# Mutations in a nanobody designed against a Micrococcales NUDIX hydrolase

The surface covered by this nanobody, on a NUDIX hydrolase from Micrococcales, comprised one face of a helix, a neighbouring strand and the surrounding loops. It offered a mixture of charged side chains, nonpolar patches and exposed backbone. All structures and binding effects described here were computed, and none was measured.

Target sequence: MDVSFKAVLFDDAGRVLLGTNPRDEWELLGGRADPEDSGPADTITRELVEEAGVPIRVGHLIDIWYYDIPHEGRVAVASYLAHFIGPATLQASHEHSRLAFFSIDELDGLRMPSQYATTIRAAATYLHDRQQKGIQ

Starting nanobody sequence: EVQLVESGGRLVRTGGSLRLSCAASGSLSGFNYVGWFRQAPGKEREVVALIIGGSGTTWHADFVKGRFTISRDNAKNTVYLQMNSLKPEDTAVYYCAAIGSPGGYDYWGQGTQVTVSS

The predicted pose of the binder on its target:
């Protein structure tokens, strides 16, 4: 079973970065490991530069779930919280189509698996709880 | 653990060229990035160019594209920044960094001053 390693990236306004796939669905950016990747963080780092032209720092693992893709099989999706190192300025890539930032309130209107929305909300809650830790 | 030592910073004229070197003591394998940042007086540190760990893919900030080129010599355990068509706004302390070790630590050099005169 293949594993796809994904990044949850928020801009300064709290909007998440998503991209379209060949099925015309929105998804978190990332991908499968290459032989030279030393671990999930390296895979995600490489994929984000390739897909969006952005350097990132990979942080906390948010969740893992099974995505059953019709006629393609099952993929384990492992999603990590990540942060931009530089400006969150997207660059055109020769490999990929549309990239956009969405507010969390927009997610239910998107053509995408509902588990991505669950993952993104969990990541946002994790960040909020880290900021509030010790107050509550 | 790794130590990074930058060299090559000096005064150059506008339009000039300069090559910075970053010698690493210890393994750079396992870091997500190795590359160059800079900080001008009164400004925040900003990323200039990076080499991605396993793949060796390079990334350059928009403000240096076409002018600066990052490269690495694995045999010498050294990272380079070739800086061409230098402008006064490139004046800064340039830092070599290894970002995202397996233990979550980042390592920084002491910096090397680049000054571009009119």
């Amino acid at each position: 079973m293949d594993v796809s390693f994904k990044a949850v990236l928020f801009d300064d306004a709290g909007r998440v970065l998503l991209g379209t796939n060949p099925r015309d669905e929105w998804e978190l950016l990332g991908g499968r490991a290459d032989p030279e990747d030393s671990g999930p963080a390296d895979t995600i780092t490489r994929e984000l530069v390739e897909e969006a032209g952005v350097p990132i720092r990979v942080g906390h693992l948010i969740d893992i779930w099974y995505y059953d893709i019709p006629h393609e099989g099952r993929v384990a999706v492992a999603s990590y919280l990540a942060h931009f190192i530089g400006p969150a300025t997207l660059q055109a890539s020769h490999e990929h189509s549309r990239l956009a930032f969405f507010s969390i309130d927009e997610l239910d209107g998107l053509r995408m698996p509902s588990q991505y929305a669950t993952t993104i909300r969990a990541a946002a809650t994790y960040l909020h709880d880290r900021q509030q830790k010790g107050i509550q | 653990e790794v130590q990074l030592v930058e060299s090559g910073g000096r005064l150059v004229r506008t339009g000039g060229s300069l090559r910075l070197s970053c010698a690493a003591s210890g393994s750079l394998s396992g870091f997500n990035y190795v590359g160059w940042f800079r900080q001008a007086p009164g400004k925040e540190r900003e990323v200039v160019a990076l080499i991605i760990g396993g793949s060796g893919t390079t990334w350059h900030a928009d403000f240096v594209k076409g002018r600066f080129t990052i490269s690495r010599d694995n045999a010498k355990n050294t990272v380079y920044l070739q800086m061409n068509s230098l402008k006064p706004e490139d004046t800064a302390v340039y830092y070599c960094a290894a970002i995202g070790s397996p233990g979550g630590y980042d390592y920084w050099g002491q910096g090397t001053q680049v000054t571009v005169s009119s």

Residues were numbered sequentially along each chain, not by an antibody scheme. Each mutant was made from, and compared with, the baseline, meaning the best design up to that point.

## Asp106→Trp

Asp106→Trp, in CDR3, was predicted to impair binding and was not kept. The aspartate had formed a salt bridge with target Arg57, whereas the mutant could not be placed reliably on the target. Loss of the charge pair was a plausible cause, although the bulk of the indole may have contributed.

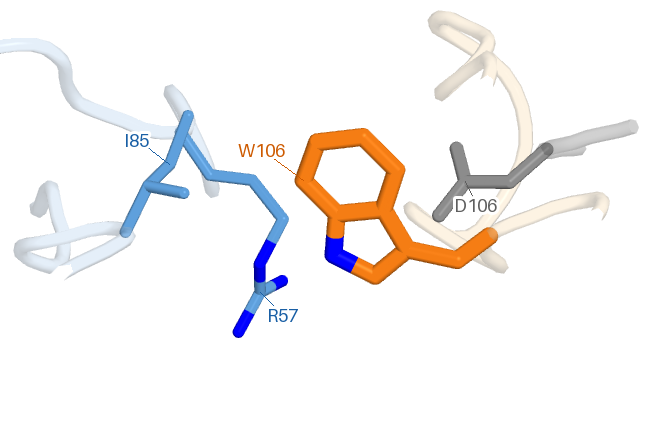
Binder Asp106→Trp with target Arg57 and Ile85, showing the old side chain in gray, the new one in orange and target residues in blue. In every panel, a dashed line is a polar contact in that particular model; some don't hold up in repeat predictions, and the text doesn't count them.

## Trp59→Met

Predicted affinity fell with Trp59→Met in CDR2, so the baseline stood. Tryptophan had rested against target Val49 and Pro55 and hydrogen-bonded to the backbone of target Gly53. The mutant's binding mode was uncertain, perhaps because methionine offered neither a broad ring nor a side-chain hydrogen-bond donor.

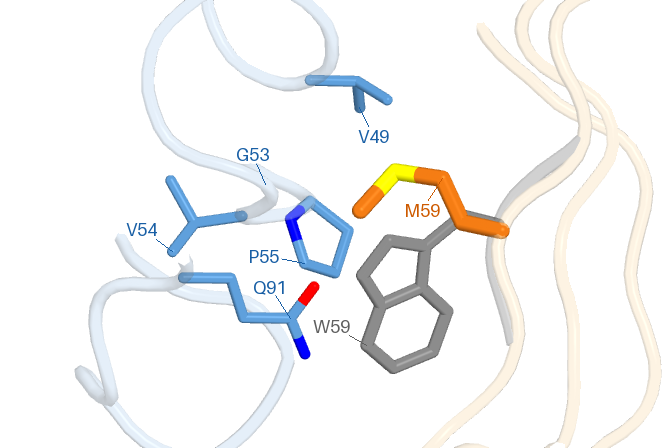
Binder Trp59→Met, overlaid on the earlier design's pose, with target Val49, Gly53 and Pro55.

## Asn32→Phe

The CDR1 mutant Asn32→Phe was less likely to bind, by the model, and was set aside. Asparagine had only grazed Ala41, Asp42 and Thr45 on the target helix. No dependable pose emerged with phenylalanine, suggesting that a large nonpolar ring was poorly accommodated beside this partly polar surface.

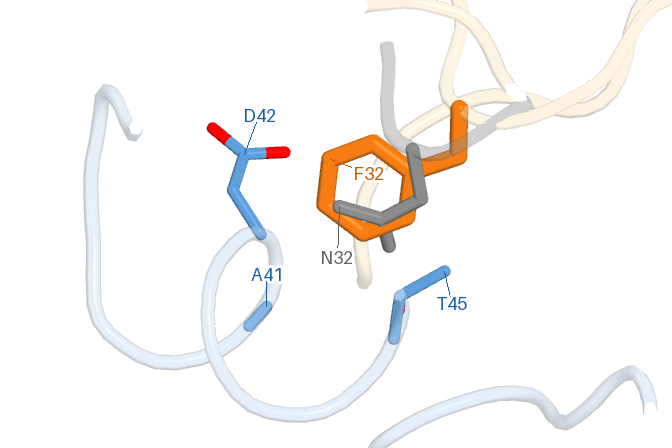
Binder Asn32→Phe with target Ala41, Asp42 and Thr45.

## Asn32→Ser

Asn32→Ser left predicted affinity about the same and was not adopted. Of the asparagine's marginal contacts with the helix, serine retained only a light touch on target Thr45. A small polar residue thus appeared sufficient here.

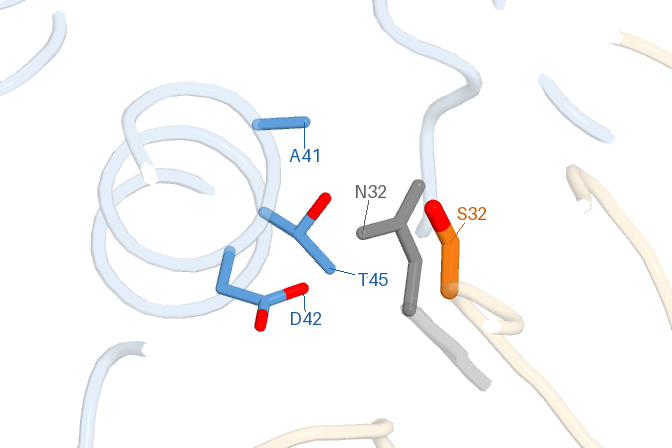
Binder Asn32→Ser with target Ala41, Asp42 and Thr45.

## Ile52→Ser and Ser55→Glu

Together, the CDR2 mutations Ile52→Ser and Ser55→Glu made little difference to predicted binding, and neither was kept. Ile52 had packed against target Thr45, Arg46 and Val49, whereas serine merely brushed Asp42 and Thr45. Position 55 exchanged its contact with target Arg46 for contacts with Glu36 and Asp42, bringing its new negative charge close to target Asp37.

Elsewhere, binder Leu50 gained contact with target Ile85, and binder Tyr33 lost its hydrogen bond to the backbone of target Ile56. Gains may have offset losses, but the effects of the two mutations could not be separated.

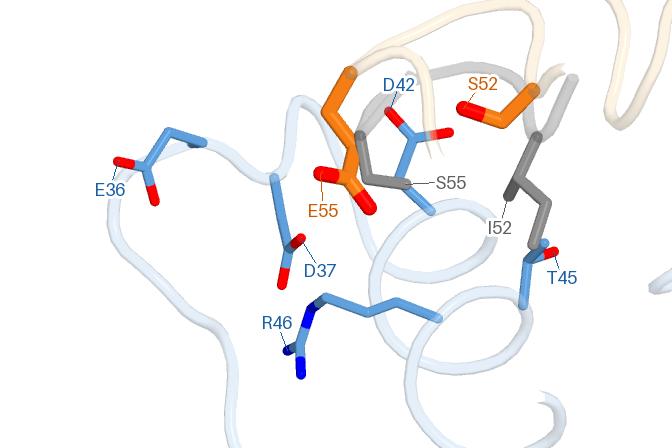
Binder Ser55→Glu and Ile52→Ser, with the old binder overlaid on the new pose, beside target Glu36, Asp37, Asp42, Thr45 and Arg46.

## Tyr33→His and Gly54→Val

A mutant combining Tyr33→His in CDR1 with Gly54→Val in CDR2 was predicted to bind about as well as the baseline, which stayed in place. Histidine preserved the tyrosine's hydrogen bond to the target Ile56 backbone and its packing against target Pro55 and Ile85, but not that against Thr45 and Ile56. At position 54, a backbone hydrogen bond to target Asp42 gave way to valine packing on target Glu36. Histidine, another ring able to hydrogen-bond, seemed to fill much of the tyrosine's role.

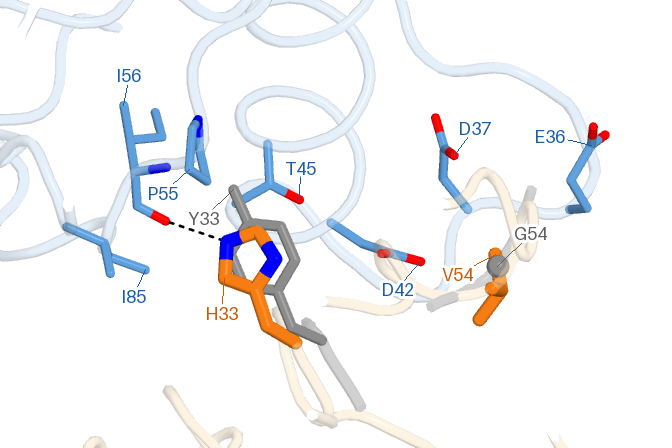
Binder Tyr33→His and Gly54→Val with target Glu36, Asp42, Thr45, Pro55, Ile56 and Ile85.

## Asn32→Trp

With Asn32→Trp, predicted affinity fell sharply, and the mutant was discarded. Asparagine had lain at the edge of contact with target Ala41, Asp42 and Thr45, while the tryptophan mutant had no well-defined placement. Taken with the phenylalanine and serine results, this pointed to limited room beside the helix.

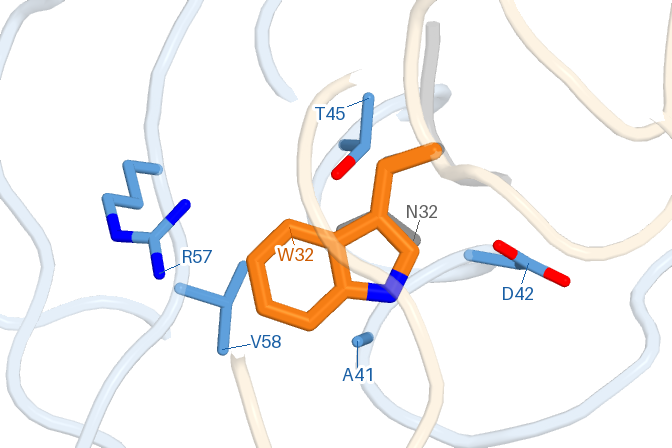
Binder Asn32→Trp with target Ala41, Asp42, Thr45, Arg57 and Val58.

## Ile52→Val

Ile52→Val was predicted to improve binding, and this mutant became the baseline. Valine packed against the same helical residues as isoleucine, target Thr45, Arg46 and Val49, so the contacts did not explain the gain. A branched nonpolar side chain shorter by one carbon may simply have fitted more comfortably.

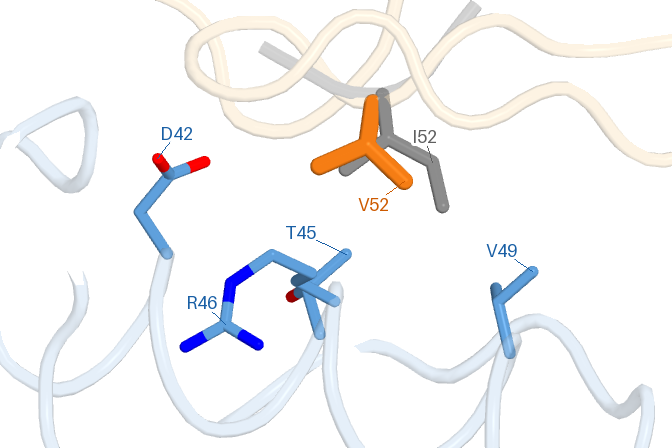
Binder Ile52→Val with target Asp42, Thr45, Arg46 and Val49.

## Gly54→Ala

Gly54→Ala had no appreciable effect on predicted affinity and was not carried forward. In this baseline, glycine only skimmed target Glu36 and Asp42. Alanine packed against Glu36, but binder Val52 lost its contact with target Thr45, possibly an even exchange.

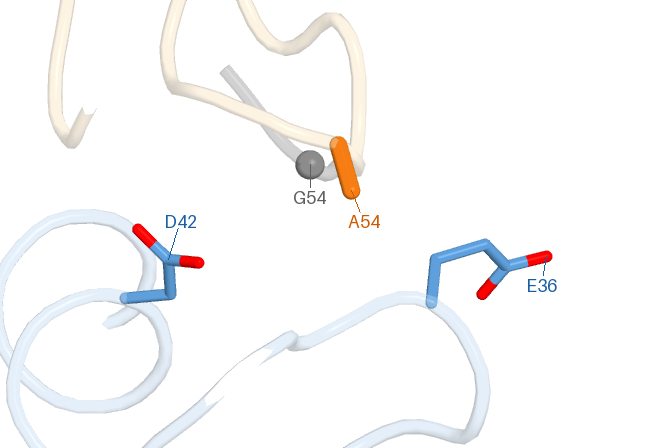
Binder Gly54→Ala with target Glu36 and Asp42.

## Tyr33→Phe and Thr57→Arg

Pairing Tyr33→Phe in CDR1 with Thr57→Arg in CDR2 made the nanobody far less likely to bind, by the model, and both were dropped. Tyr33 had packed on target Thr45, Pro55 and Ile85 and hydrogen-bonded to the Ile56 backbone. Binder Thr57 had made glancing contact with target Arg46, Val49 and Glu50.

The mutant yielded no trustworthy pose. Phenylalanine lacked the hydroxyl for the hydrogen bond, and arginine may have brought bulk and like charge near target Arg46. Either mutation, or both, could have been responsible.

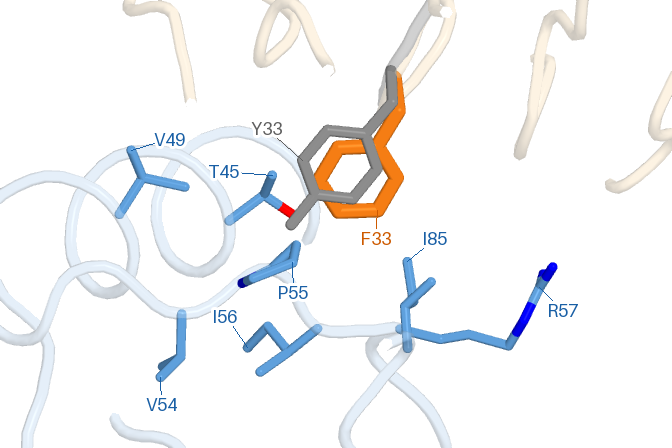
Binder Tyr33→Phe, overlaid on the earlier design's pose, with target Thr45, Pro55, Ile56 and Ile85.

## Gly54→Val and Tyr105→Lys

Predicted affinity rose when Gly54→Val was combined with Tyr105→Lys in CDR3, and both joined Val52 in the baseline. Valine packed against target Asp42, which glycine had scarcely reached. Neither tyrosine nor lysine at position 105 made a persistent target contact.

Binder Pro102 also gained packing on target Ala41 and Val58, while binder Val52 lost its packing on target Thr45 and Arg46. The loops appeared to have settled differently, but this comparison alone could not assign the benefit to either mutation.

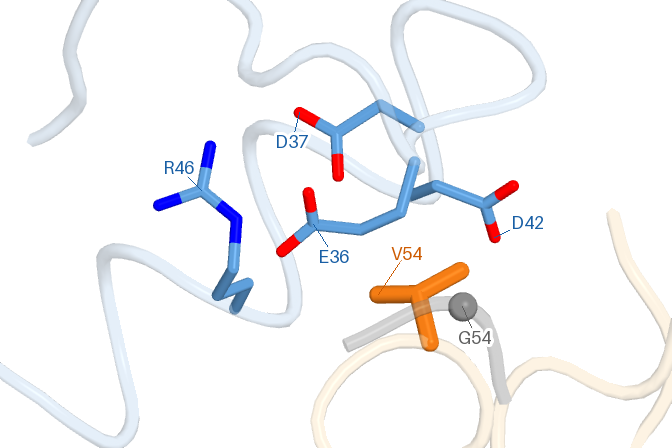
Binder Gly54→Val with target Glu36, Asp37, Asp42 and Arg46.

## Val54→Gly

The reversion Val54→Gly was predicted to bind worse, so valine stayed. Packing on target Asp42 dwindled to faint contact with Glu36 and Asp42. Binder Val52 regained target Thr45 and Arg46, but binder Trp59 no longer packed on target Gly53. Because Lys105 remained, this mutant isolated a contribution from Val54 in this background, plausibly through its fit against the helix.

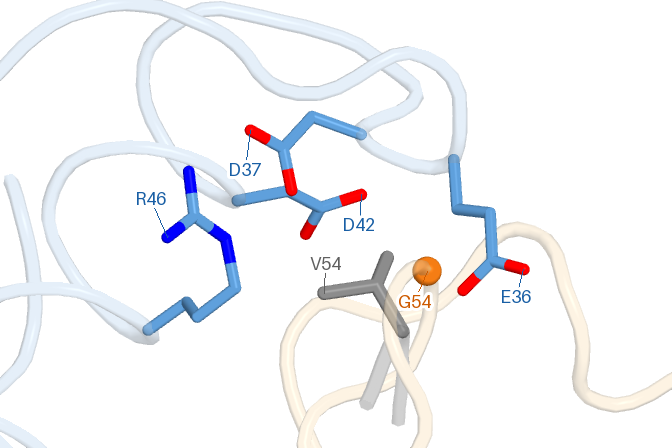
Binder Val54→Gly with target Glu36, Asp37, Asp42 and Arg46.

## Ser55→Tyr

Ser55→Tyr in CDR2 was predicted to impair binding severely and was rejected. Tyrosine kept the serine's contact with target Arg46, adding packing on Glu36 and a hydrogen bond to Asp37. However, binder Val54 lost contact with target Asp42, and binder framework residue Lys65 lost a hydrogen bond to target Gln91. The large ring may have gained its local contacts by displacing the binder elsewhere.

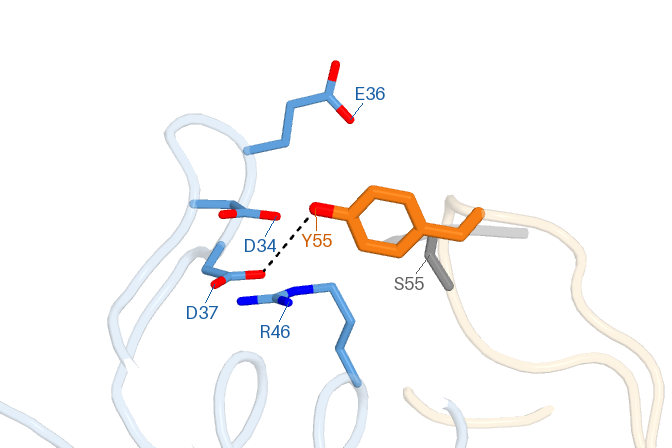
Binder Ser55→Tyr with target Asp34, Glu36, Asp37 and Arg46.

## Asp106→Leu

The Asp106→Leu mutant was predicted to bind far worse, leaving the baseline unchanged. Leucine could not reproduce the salt bridge to target Arg57, and the model found no convincing arrangement for the complex. Since leucine was much closer to aspartate in size than tryptophan was, lost charge seemed a better explanation than bulk.

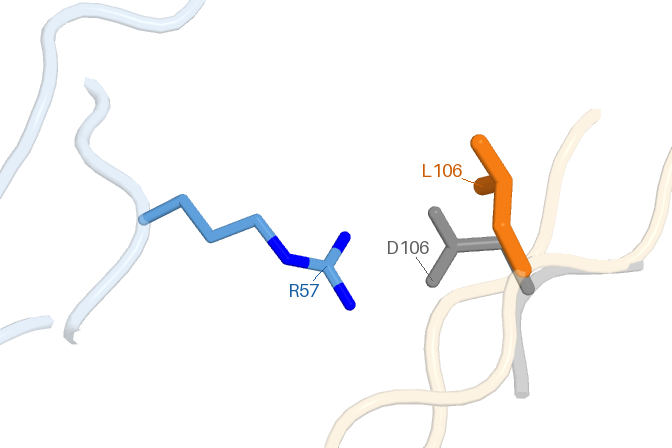
Binder Asp106→Leu, overlaid on the earlier design's pose, with target Arg57.

## Gly53→Ile

Gly53→Ile, in the binder's CDR2, made binding more likely, by the model, and entered the baseline. Neither residue touched the target consistently, so the effect was presumably indirect. Binder Val52 recovered its packing on target Thr45, while binder framework residue Asp62 gained packing on target Gln91 and a hydrogen bond to the target Ala92 backbone. Replacing a flexible glycine may have held the loop in a more suitable shape.

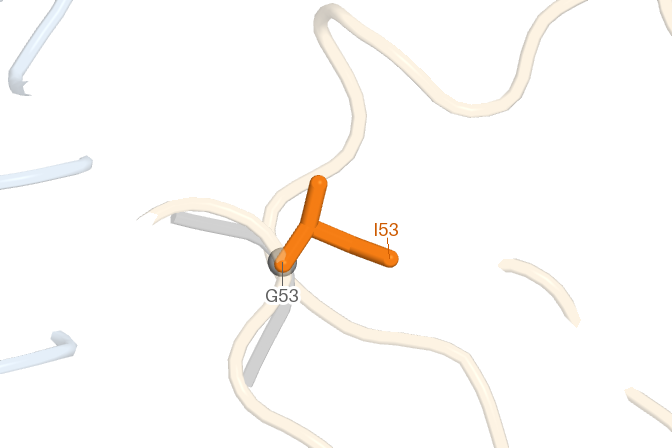
Binder Gly53→Ile, with no target residue near enough to be drawn.

## Asp106→Ser

Asp106→Ser caused a large fall in predicted affinity and was not retained. The salt bridge with target Arg57 was reduced to a slight touch. A small polar residue had now fared poorly here, as had aliphatic and aromatic ones, strengthening the inference that the negative charge mattered.

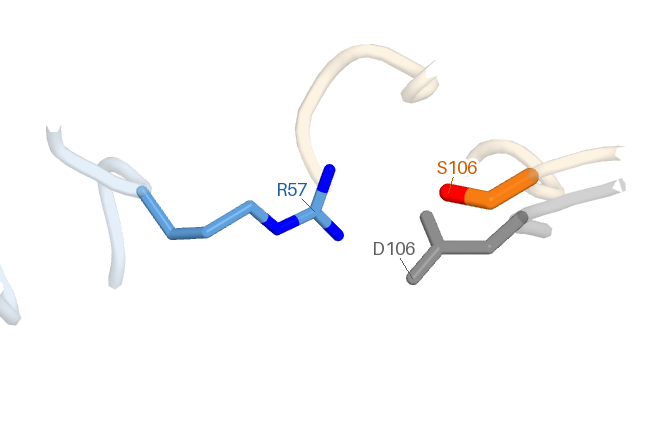
Binder Asp106→Ser with target Arg57.

## Asn32→Ser and Pro102→Leu

Predicted binding was essentially unchanged by Asn32→Ser in CDR1 together with Pro102→Leu in CDR3, and the baseline was kept. Asn32 had by now formed a hydrogen bond to target Asp42, whereas serine only grazed target Thr45. Leucine packed on target Gly59 in place of the proline's contacts with target Ala41 and Val58, and binder Val54 gained contact with target Glu36. The new packing may have compensated for the lost interactions.

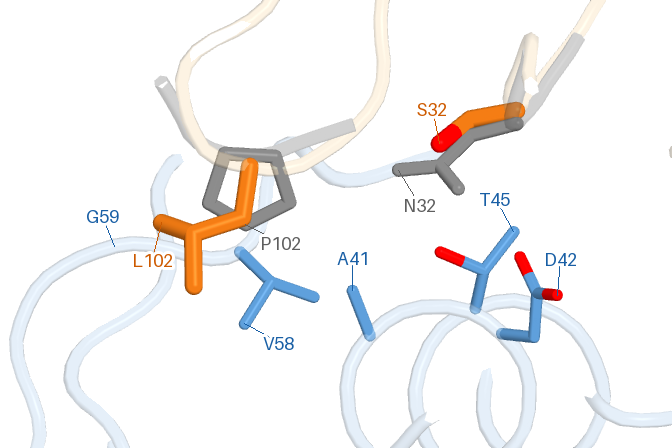
Binder Pro102→Leu and Asn32→Ser with target Ala41, Asp42, Thr45, Val58 and Gly59.

## The resulting design and the target's preferences

The best design carried Ile52→Val, Gly53→Ile, Gly54→Val and Tyr105→Lys. It was predicted to bind far better than the starting nanobody, and its interface was modelled with confidence.

Final sequence: EVQLVESGGRLVRTGGSLRLSCAASGSLSGFNYVGWFRQAPGKEREVVALIVIVSGTTWHADFVKGRFTISRDNAKNTVYLQMNSLKPEDTAVYYCAAIGSPGGKDYWGQGTQVTVSS

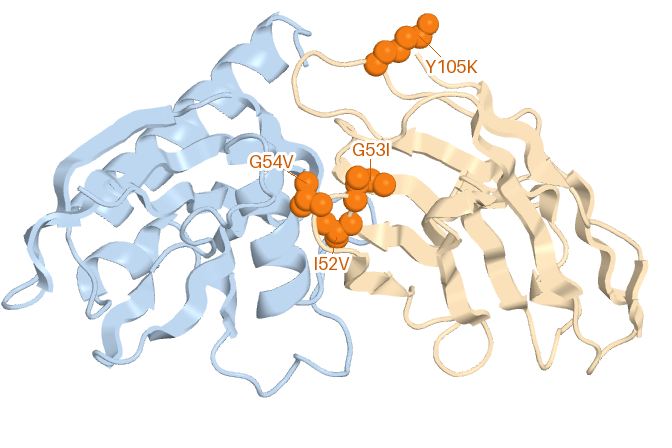
The whole final complex, with the target in pale blue, the binder in pale orange and side chains that differ from the start as orange spheres.

The predictions favored a binder with aspartate at position 106 to pair with target Arg57, and hydrogen-bonding aromatic residues at positions 33 and 59. Tyr33 and Trp59 both packed on target Pro55 while bonding to the target backbone, at Ile56 and Gly53 respectively. In the binder framework, which was not varied, Phe37, Val47 and Leu50 covered target Ile85 and Pro55, while His60, Asp62 and Lys65 hydrogen-bonded to target Gln91.

Along the target helix, the predictions favored compact side chains on the binder: valine at 52 and 54, serine at 55, and asparagine or serine at 32, with isoleucine at 53 apparently helping indirectly. They disfavored uncharged replacements at 106, methionine at 59, large aromatic rings at 32 or 55, and the combination of Phe33 with Arg57 in the binder.